How does a small helical protein grip a surface where charged side chains, which favor water, lie beside greasy ones, which avoid it? That is the problem posed by this site on a DUF2267 domain-containing protein from Cyanobacteriota.

Target: MNYDQFIKTVKESGQFSDRDSAIKSTKAVLETMRERLLGDEASNLAAQLPAELGDCLRGREGQMGDNFKIEEFYTRVANREGVDIETAASHARTVMTVLSQAVSPGEFADVRVNFAKDYDELFVEVAQR

Starting minibinder, 63 residues: DIDMERKLAEAERRGFREENIDFLRRLYARYRETRDPRRKRRTRRYFFRAFRHYAAERAAAAQ

The predicted pose of the binder on its target:
Amino acid sequence: MNYDQFIKTVKESGQFSDRDSAIKSTKAVLETMRERLLGDEASNLAAQLPAELGDCLRGREGQMGDNFKIEEFYTRVANREGVDIETAASHARTVMTVLSQAVSPGEFADVRVNFAKDYDELFVEVAQR
Amino acid sequence: DIDMERKLAEAERRGFREENIDFLRRLYARYRETRDPRRKRRTRRYFFRAFRHYAAERAAAAQ
């Protein structure tokens, strides 16, 4: 899935009003994931994404992730995007679903291992596939 | 893998934080379930790196 297809899918799935809003939300989620994941795991994920999105995940190679719970994840997304927490949670679920379509099942499963059980709600729509 | 199992037991004995032990358990489960040799080696590497990091944090907290 290339950059334009990724953003189009996010925009349509998340019912964003315009492309720039979908881009901003996608980057906010990926940048927050960079903080939460093992740095090398984030880089493995980035290798399966268009460079524009992969750049949001790179730069923490060899570092541990920050071990924060899902509430802080949503707070960080909300702050980056400039939206309320409920909107950020909705956007995070949308981006995660599109991410599951864009990368290999094995890589997505590997990424999911980084997340504790309180994050299961982030993967609800993915589990139906 | 006897070495990863011994490290999990060590993590419990040394009182690593429960969320850190849980992450090590998930990496070990991933290691056991993965059939691709490259992904298994990568997962094993991540496990021991995380263990060393958590062990250092635990030692610092004990001072």

Every structure and outcome here comes from computation, and none from a laboratory measurement. Residues belong to the binder unless marked as the target's. The binder faces the site with helix 2, including positions 19 to 30, and helix 3, including positions 39 to 54.

Q: What does R26A/R30D/R49E/A50L do? Arg26 hydrogen-bonds to the backbone of target Val113, Arg30 forms salt bridges with target Glu41 and Asp110, Arg49 pairs with target Asp40, and Ala50 touches target Met64.

A: The variant is predicted to bind far worse than the start and cannot be placed reliably. Acids facing acids probably repel.

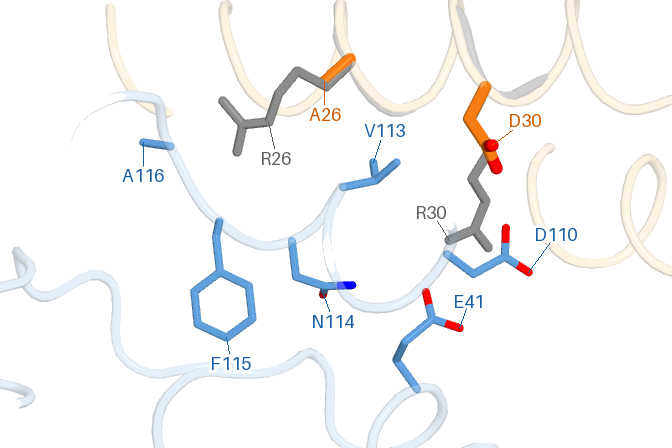
R30D and R26A overlaid on the earlier pose near target Asp110 and Val113, with old side chains gray, new ones orange and target residues blue. Dashes in these pictures mark polar contacts in a single prediction; some don't hold up in repeat predictions, and the text doesn't count them.

Q: What about E19Y/L27F/R49Y? Glu19 and Leu27 graze target Asn67 and Val113 respectively, while Arg49 pairs with target Asp40.

A: It is predicted to bind far better and becomes the best design so far. Tyr19 rests against target Asn67, and Phe27 against target Leu38, Val113 and Asn114. Tyr49 covers target Leu38 and Met64 and hydrogen-bonds to the backbone of target Gly62. The rings plausibly bury more surface, though none can be credited alone.

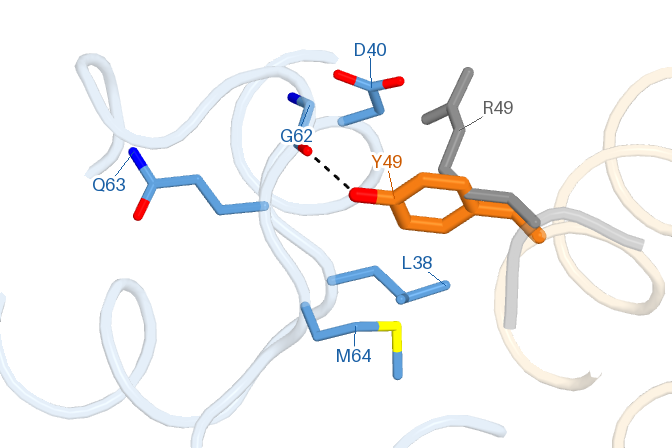
R49Y beside target Leu38, Asp40, Gly62 and Met64.

Q: How does Y19F/R45Q/Y46F/Y49E fare on that new background? Tyr19 and Tyr49 make the contacts just described, Arg45 has no steady partner, and Tyr46 lies against target Leu38, Asp40 and Glu41, hydrogen-bonding to target Asn44.

A: Predicted binding is far worse, with no dependable pose. Phe46 lacks the bonding hydroxyl, and Glu49 may be repelled by target Asp40.

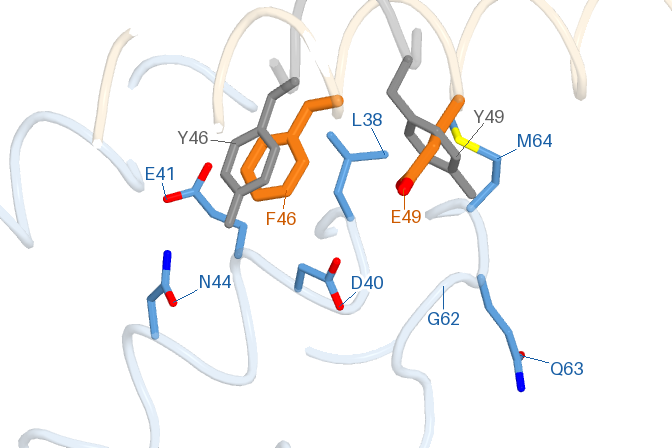
Y46F and Y49E near target Asp40, Asn44 and Met64.

Q: And A9R/Y19E/F27L/Y46R? Ala9, in helix 1, has no steady contact. Tyr19 touches target Asn67, Phe27 the patch around target Val113, and Tyr46 target Asp40 and Glu41.

A: This variant is predicted to bind better, and all four substitutions carry forward. Arg46 keeps the hydrogen bond to target Asn44 and adds a salt bridge to target Glu41 and a bond to the backbone of target Asp40. That charge match may explain the gain, although it is not isolated. Arg9 finds no partner, and positions 19 and 27 return to their starting residues, so their rings appear dispensable here.

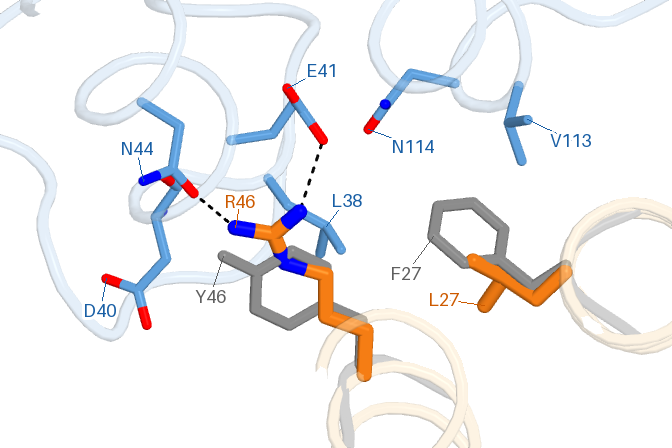
Y46R and F27L with target Asp40, Glu41, Asn44 and Val113.

Q: What follows from E19H/F23Y/R39N? Glu19 touches target Asn67, Phe23 sits against target Leu38, Val113 and Asn114, and Arg39 pairs with target Glu107 and Asp110.

A: It is predicted to bind far worse, and its placement is uncertain. Asparagine cannot replace the salt bridges, and a hydroxyl may suit the greasy patch poorly.

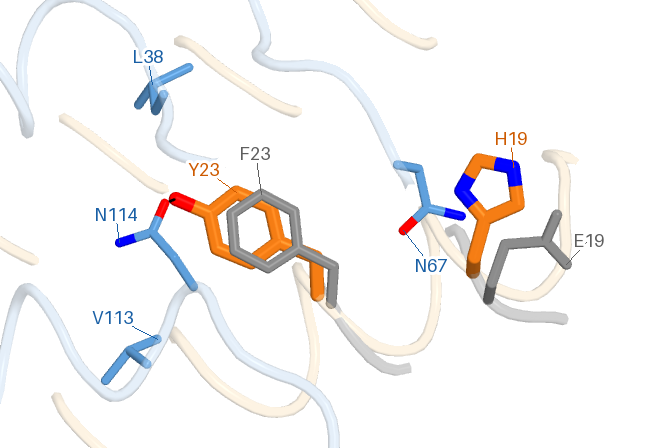
F23Y and E19H near target Leu38, Asn67 and Val113.

Q: How about N20T/R39K/Y49W? Asn20 grazes target Asn67, Arg39 bonds to target Ser104, Glu107 and Asp110, and Tyr49 meets target Gly62 and Met64.

A: Binding is predicted to be far worse. Thr20 still grazes its neighbor, but Lys39 makes no salt bridges, Trp49 packs without the backbone hydrogen bond, and Arg46 releases target Asn44. Position 39 may need arginine's broad, branched tip as well as its charge.

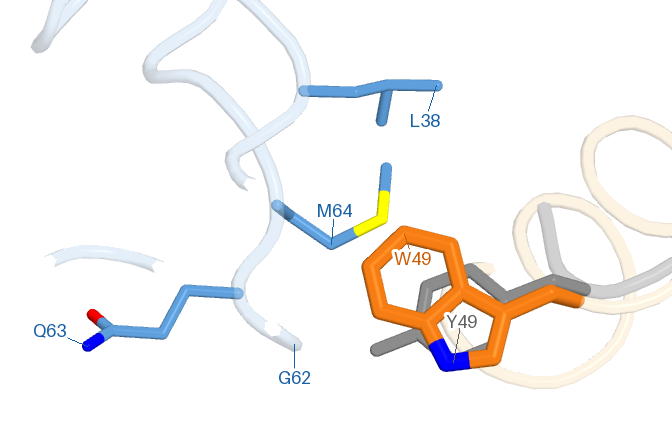
Y49W beside target Gly62, Gln63 and Met64.

Q: What happens with L27F/R46W/A50Q? Leu27 touches target Val113, Arg46 bonds to target Asp40, Glu41 and Asn44, and Ala50 brushes target Met64.

A: The variant is predicted to bind far worse, with no settled pose. Phe27 was accommodated earlier, so suspicion falls on losing Arg46 or enlarging Ala50.

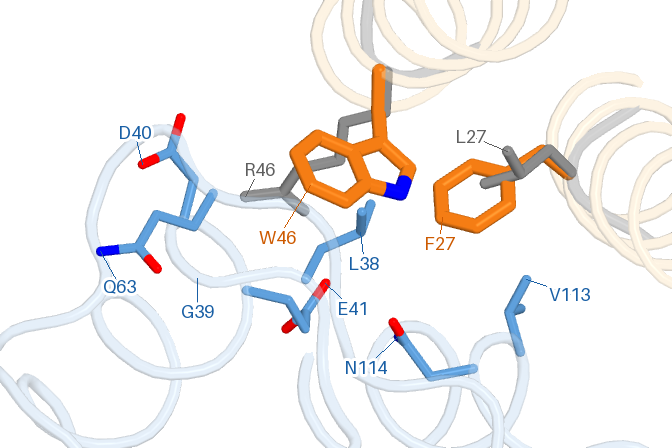
R46W and L27F overlaid on the earlier pose near target Glu41 and Val113.

Q: Where does R26K/L27M/A50I/H53I lead? Arg26 and Leu27 contact target Val113, while Ala50 and His53 border target Met64.

A: It is predicted to bind far worse, and no reliable complex emerges. Lysine may miss Arg26's backbone bond, or branched isoleucines may fit badly beside target Met64.

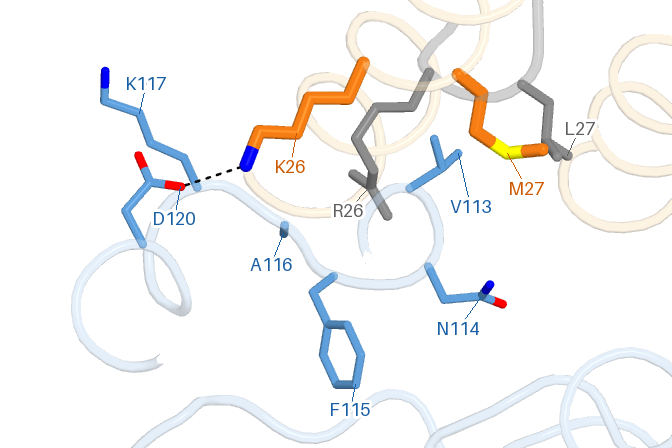
R26K and L27M near target Val113, Asn114 and Ala116.

Q: What of R26A/R30A/R39L? Arg26 and Arg30 bond to the target backbone at Val113 and Gly106 respectively, and both Arg30 and Arg39 pair with target Asp110.

A: Far worse binding is predicted, without a trustworthy pose. The likely cause is that nonpolar side chains can supply none of these bonds.

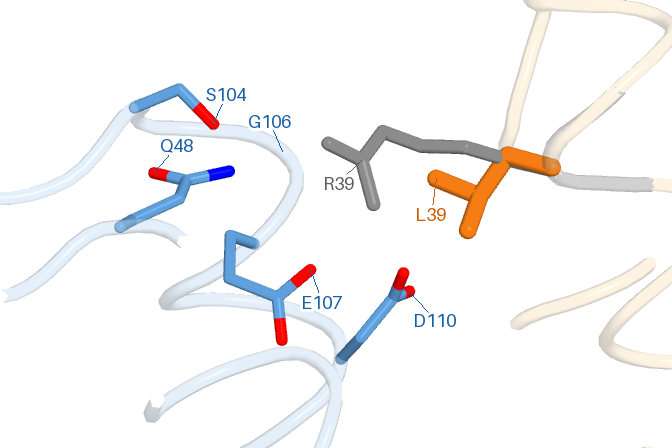
R39L overlaid on the earlier pose near target Ser104, Glu107 and Asp110.

Q: How does D1E/I21K/R45A/Y49S compare? Asp1, Ile21 and Arg45 have no steady partners, whereas Tyr49 engages target Gly62 and Met64.

A: It is predicted to bind about equally well, and the best design so far stays. None of the new residues holds a contact. Tyr49 therefore seems dispensable on this background, which its contacts would not suggest.

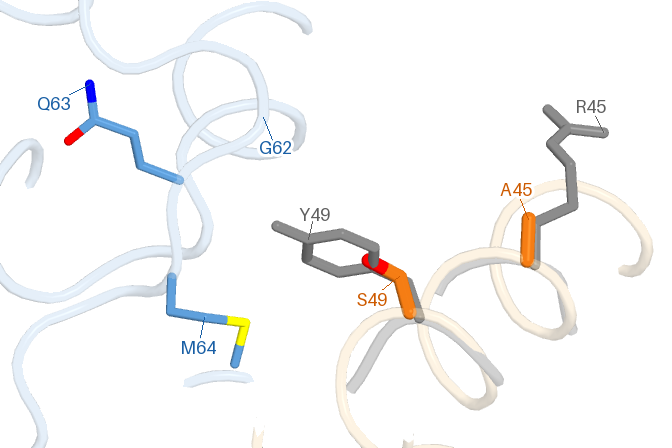
Y49S and R45A with target Gly62, Gln63 and Met64.

Q: And D22N/Y49F/A50E? Asp22 skims target Ala116, Tyr49 bonds to the backbone of target Gly62, and Ala50 brushes target Met64.

A: This variant is predicted to bind far worse and lacks a clear placement. Since serine was tolerated at 49, a charged Glu50 beside the target's methionine is the likelier culprit.

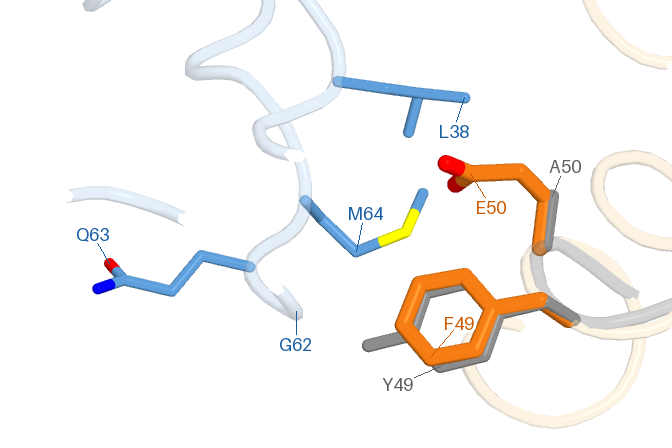
Y49F and A50E overlaid on the earlier pose near target Gly62 and Met64.

Q: What does D1E/F23L/R46H/Y49R bring? Asp1 has no partner, Phe23 covers target Leu38 and Val113, Arg46 bonds to target Asp40, Glu41 and Asn44, and Tyr49 touches target Met64.

A: It is predicted to bind far worse. Leu23 hardly reaches its patch, and His46 packs without the polar bonds. Arg49 gains a salt bridge to target Asp40, apparently too little compensation.

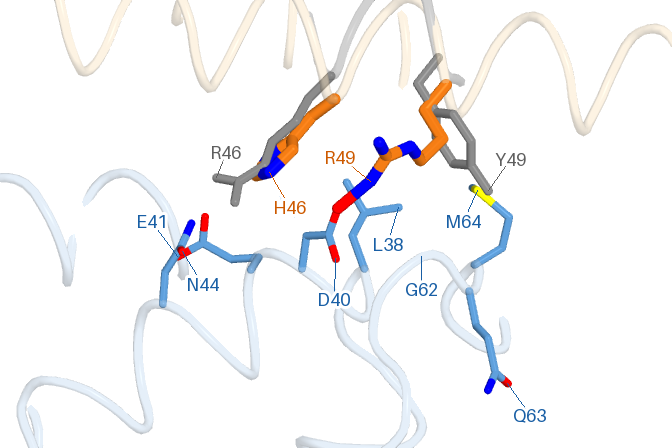
R46H and Y49R near target Asp40, Glu41 and Asn44.

Q: How about D22W/F23M/R42S/Y49H? Asp22 skims target Ala116, Phe23 and Tyr49 cover target Leu38 and Met64 respectively, and Arg42 links target Asn44, Glu107 and Asp110.

A: Predicted binding is far worse, and the pose is unresolved. Losing Arg42's salt bridges or Phe23's ring could account for it, as could the bulk of Trp22.

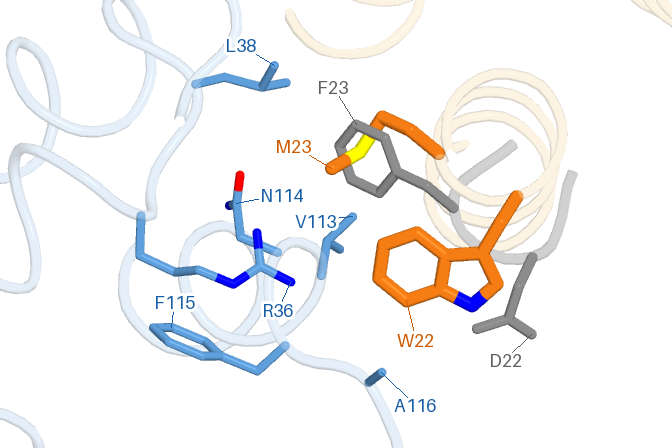
F23M and D22W near target Leu38, Val113 and Ala116.

Q: What comes of R30Y/R42L/T43R/Y49N? Arg30 and Arg42 pair with target Asp110, which Thr43 only grazes, and Tyr49 touches target Met64.

A: The variant is predicted to bind far worse. Tyr30 hydrogen-bonds to target Asp110 and Arg43 pairs with it, but Leu42 and Asn49 hold no contacts, and Arg39 loses its bridge to target Glu107. Engaging one acid seemingly cannot replace a network spanning both.

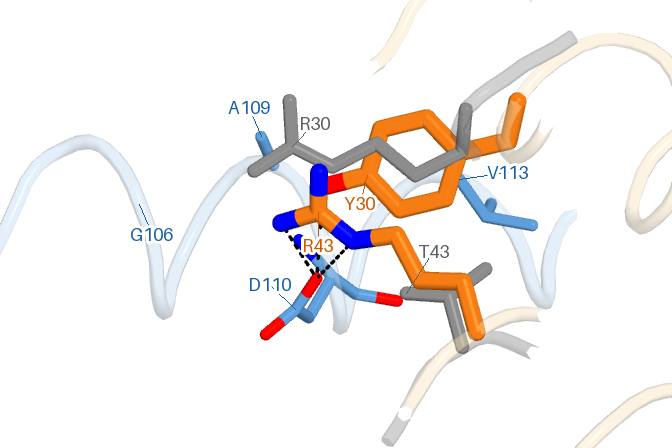
R30Y and T43R around target Ala109, Asp110 and Val113.

Q: And R26E/R39Q/H53M? Arg26 bonds to the backbone of target Val113 but lies near the like-charged target Arg36. Arg39 pairs with target Glu107 and Asp110, and His53 touches target Met64.

A: It is predicted to bind far worse, with no convincing pose. Any relief of repulsion is probably outweighed by the bonds both arginines supplied.

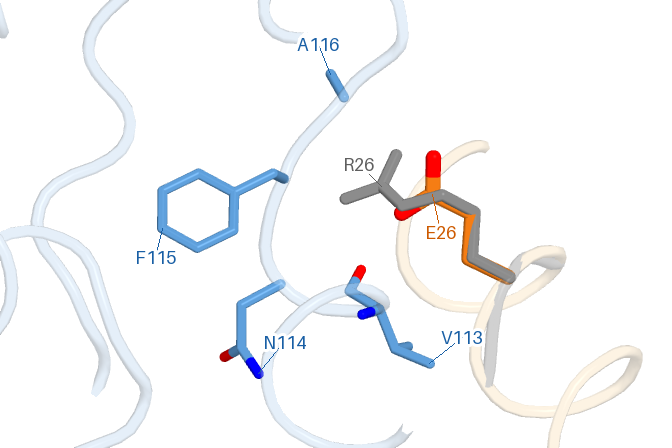
R26E overlaid on the earlier pose near target Val113 and Ala116.

Q: What about D22K/R26Y/R30Q? Asp22 and Arg26 border target Ala116, both arginines bond to the target backbone, and Arg30 pairs with target Asp110.

A: The prediction is far worse binding, and the binder's position is uncertain. Helix 3 is unchanged, which suggests that it needs support from helix 2.

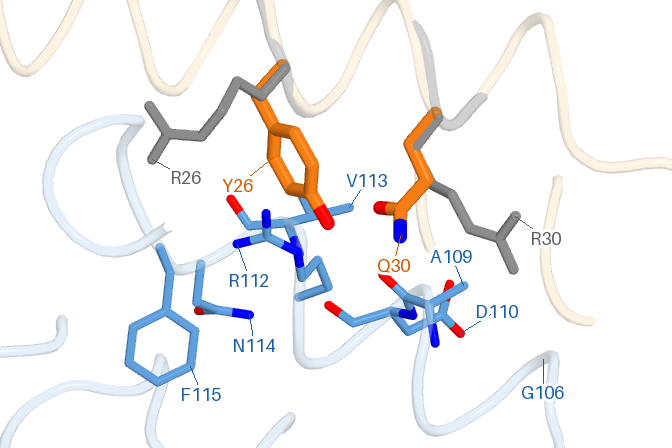
R26Y and R30Q overlaid on the earlier pose near target Asp110 and Val113.

Q: How does L27F/R46A/A50E fare? Leu27 touches target Val113, Arg46 pairs with target Glu41, and Ala50 brushes target Met64.

A: It is predicted to bind far worse and has no dependable pose. Removing a positive charge while adding a negative one probably suits this acidic site poorly.

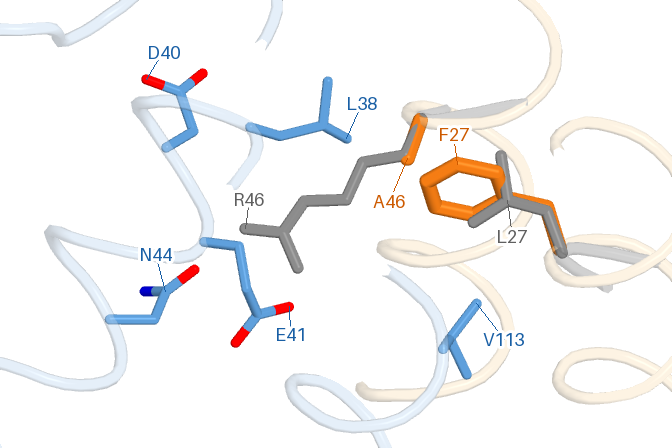
R46A and L27F overlaid on the earlier pose near target Glu41 and Val113.

Q: What happens with R26M/R39N/A50Y? Arg26 bonds to target Val113, Arg39 pairs with target Glu107 and Asp110, and Ala50 lies by target Met64.

A: This variant is predicted to bind far worse, with no reliable placement. Lost arginine bonds are a plausible cause, and Tyr50 may add crowding.

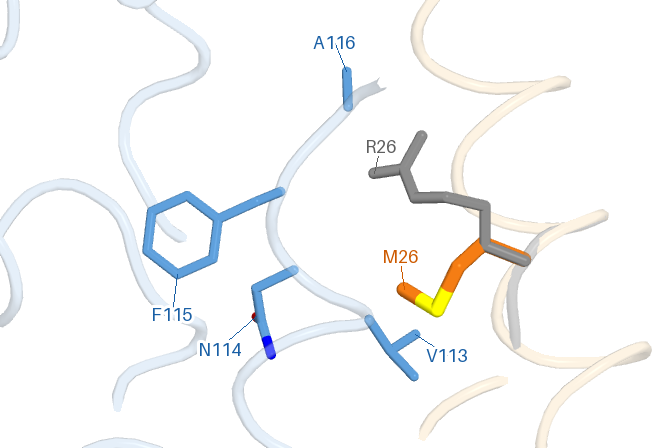
R26M overlaid on the earlier pose near target Val113 and Ala116.

The best design overall comes from the fourth variant. It differs from the start by A9R/Y46R/R49Y, has a confidently modelled interface, and is predicted to bind far better than the start.

Final design: DIDMERKLREAERRGFREENIDFLRRLYARYRETRDPRRKRRTRRRFFYAFRHYAAERAAAAQ

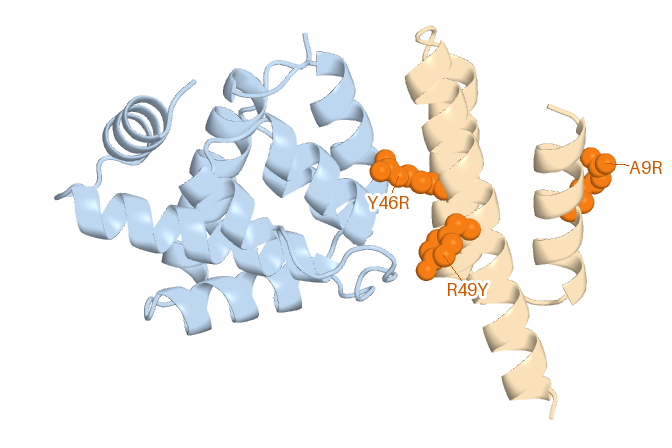
The final complex, with the target pale blue, the binder pale orange and side chains that differ from the start as orange spheres.

The predictions favor arginines around a small nonpolar patch. Arg30, Arg39 and Arg42 converge on target Asp110, with the latter two also reaching target Glu107. Arg46 engages target Asp40, Glu41 and Asn44, and Arg26 bonds to the target backbone. Phe23 supplies a ring against target Leu38 and Val113, with leucine sufficient at 27. Tyr49, His53 and Tyr54 cover target Met64, although serine appears acceptable at 49.

Because substitutions came in groups, these preferences remain inferences. The predictions argue against replacing the interface arginines, even with lysine, against altering Phe23 or enlarging Ala50, and against placing acids opposite the target's own.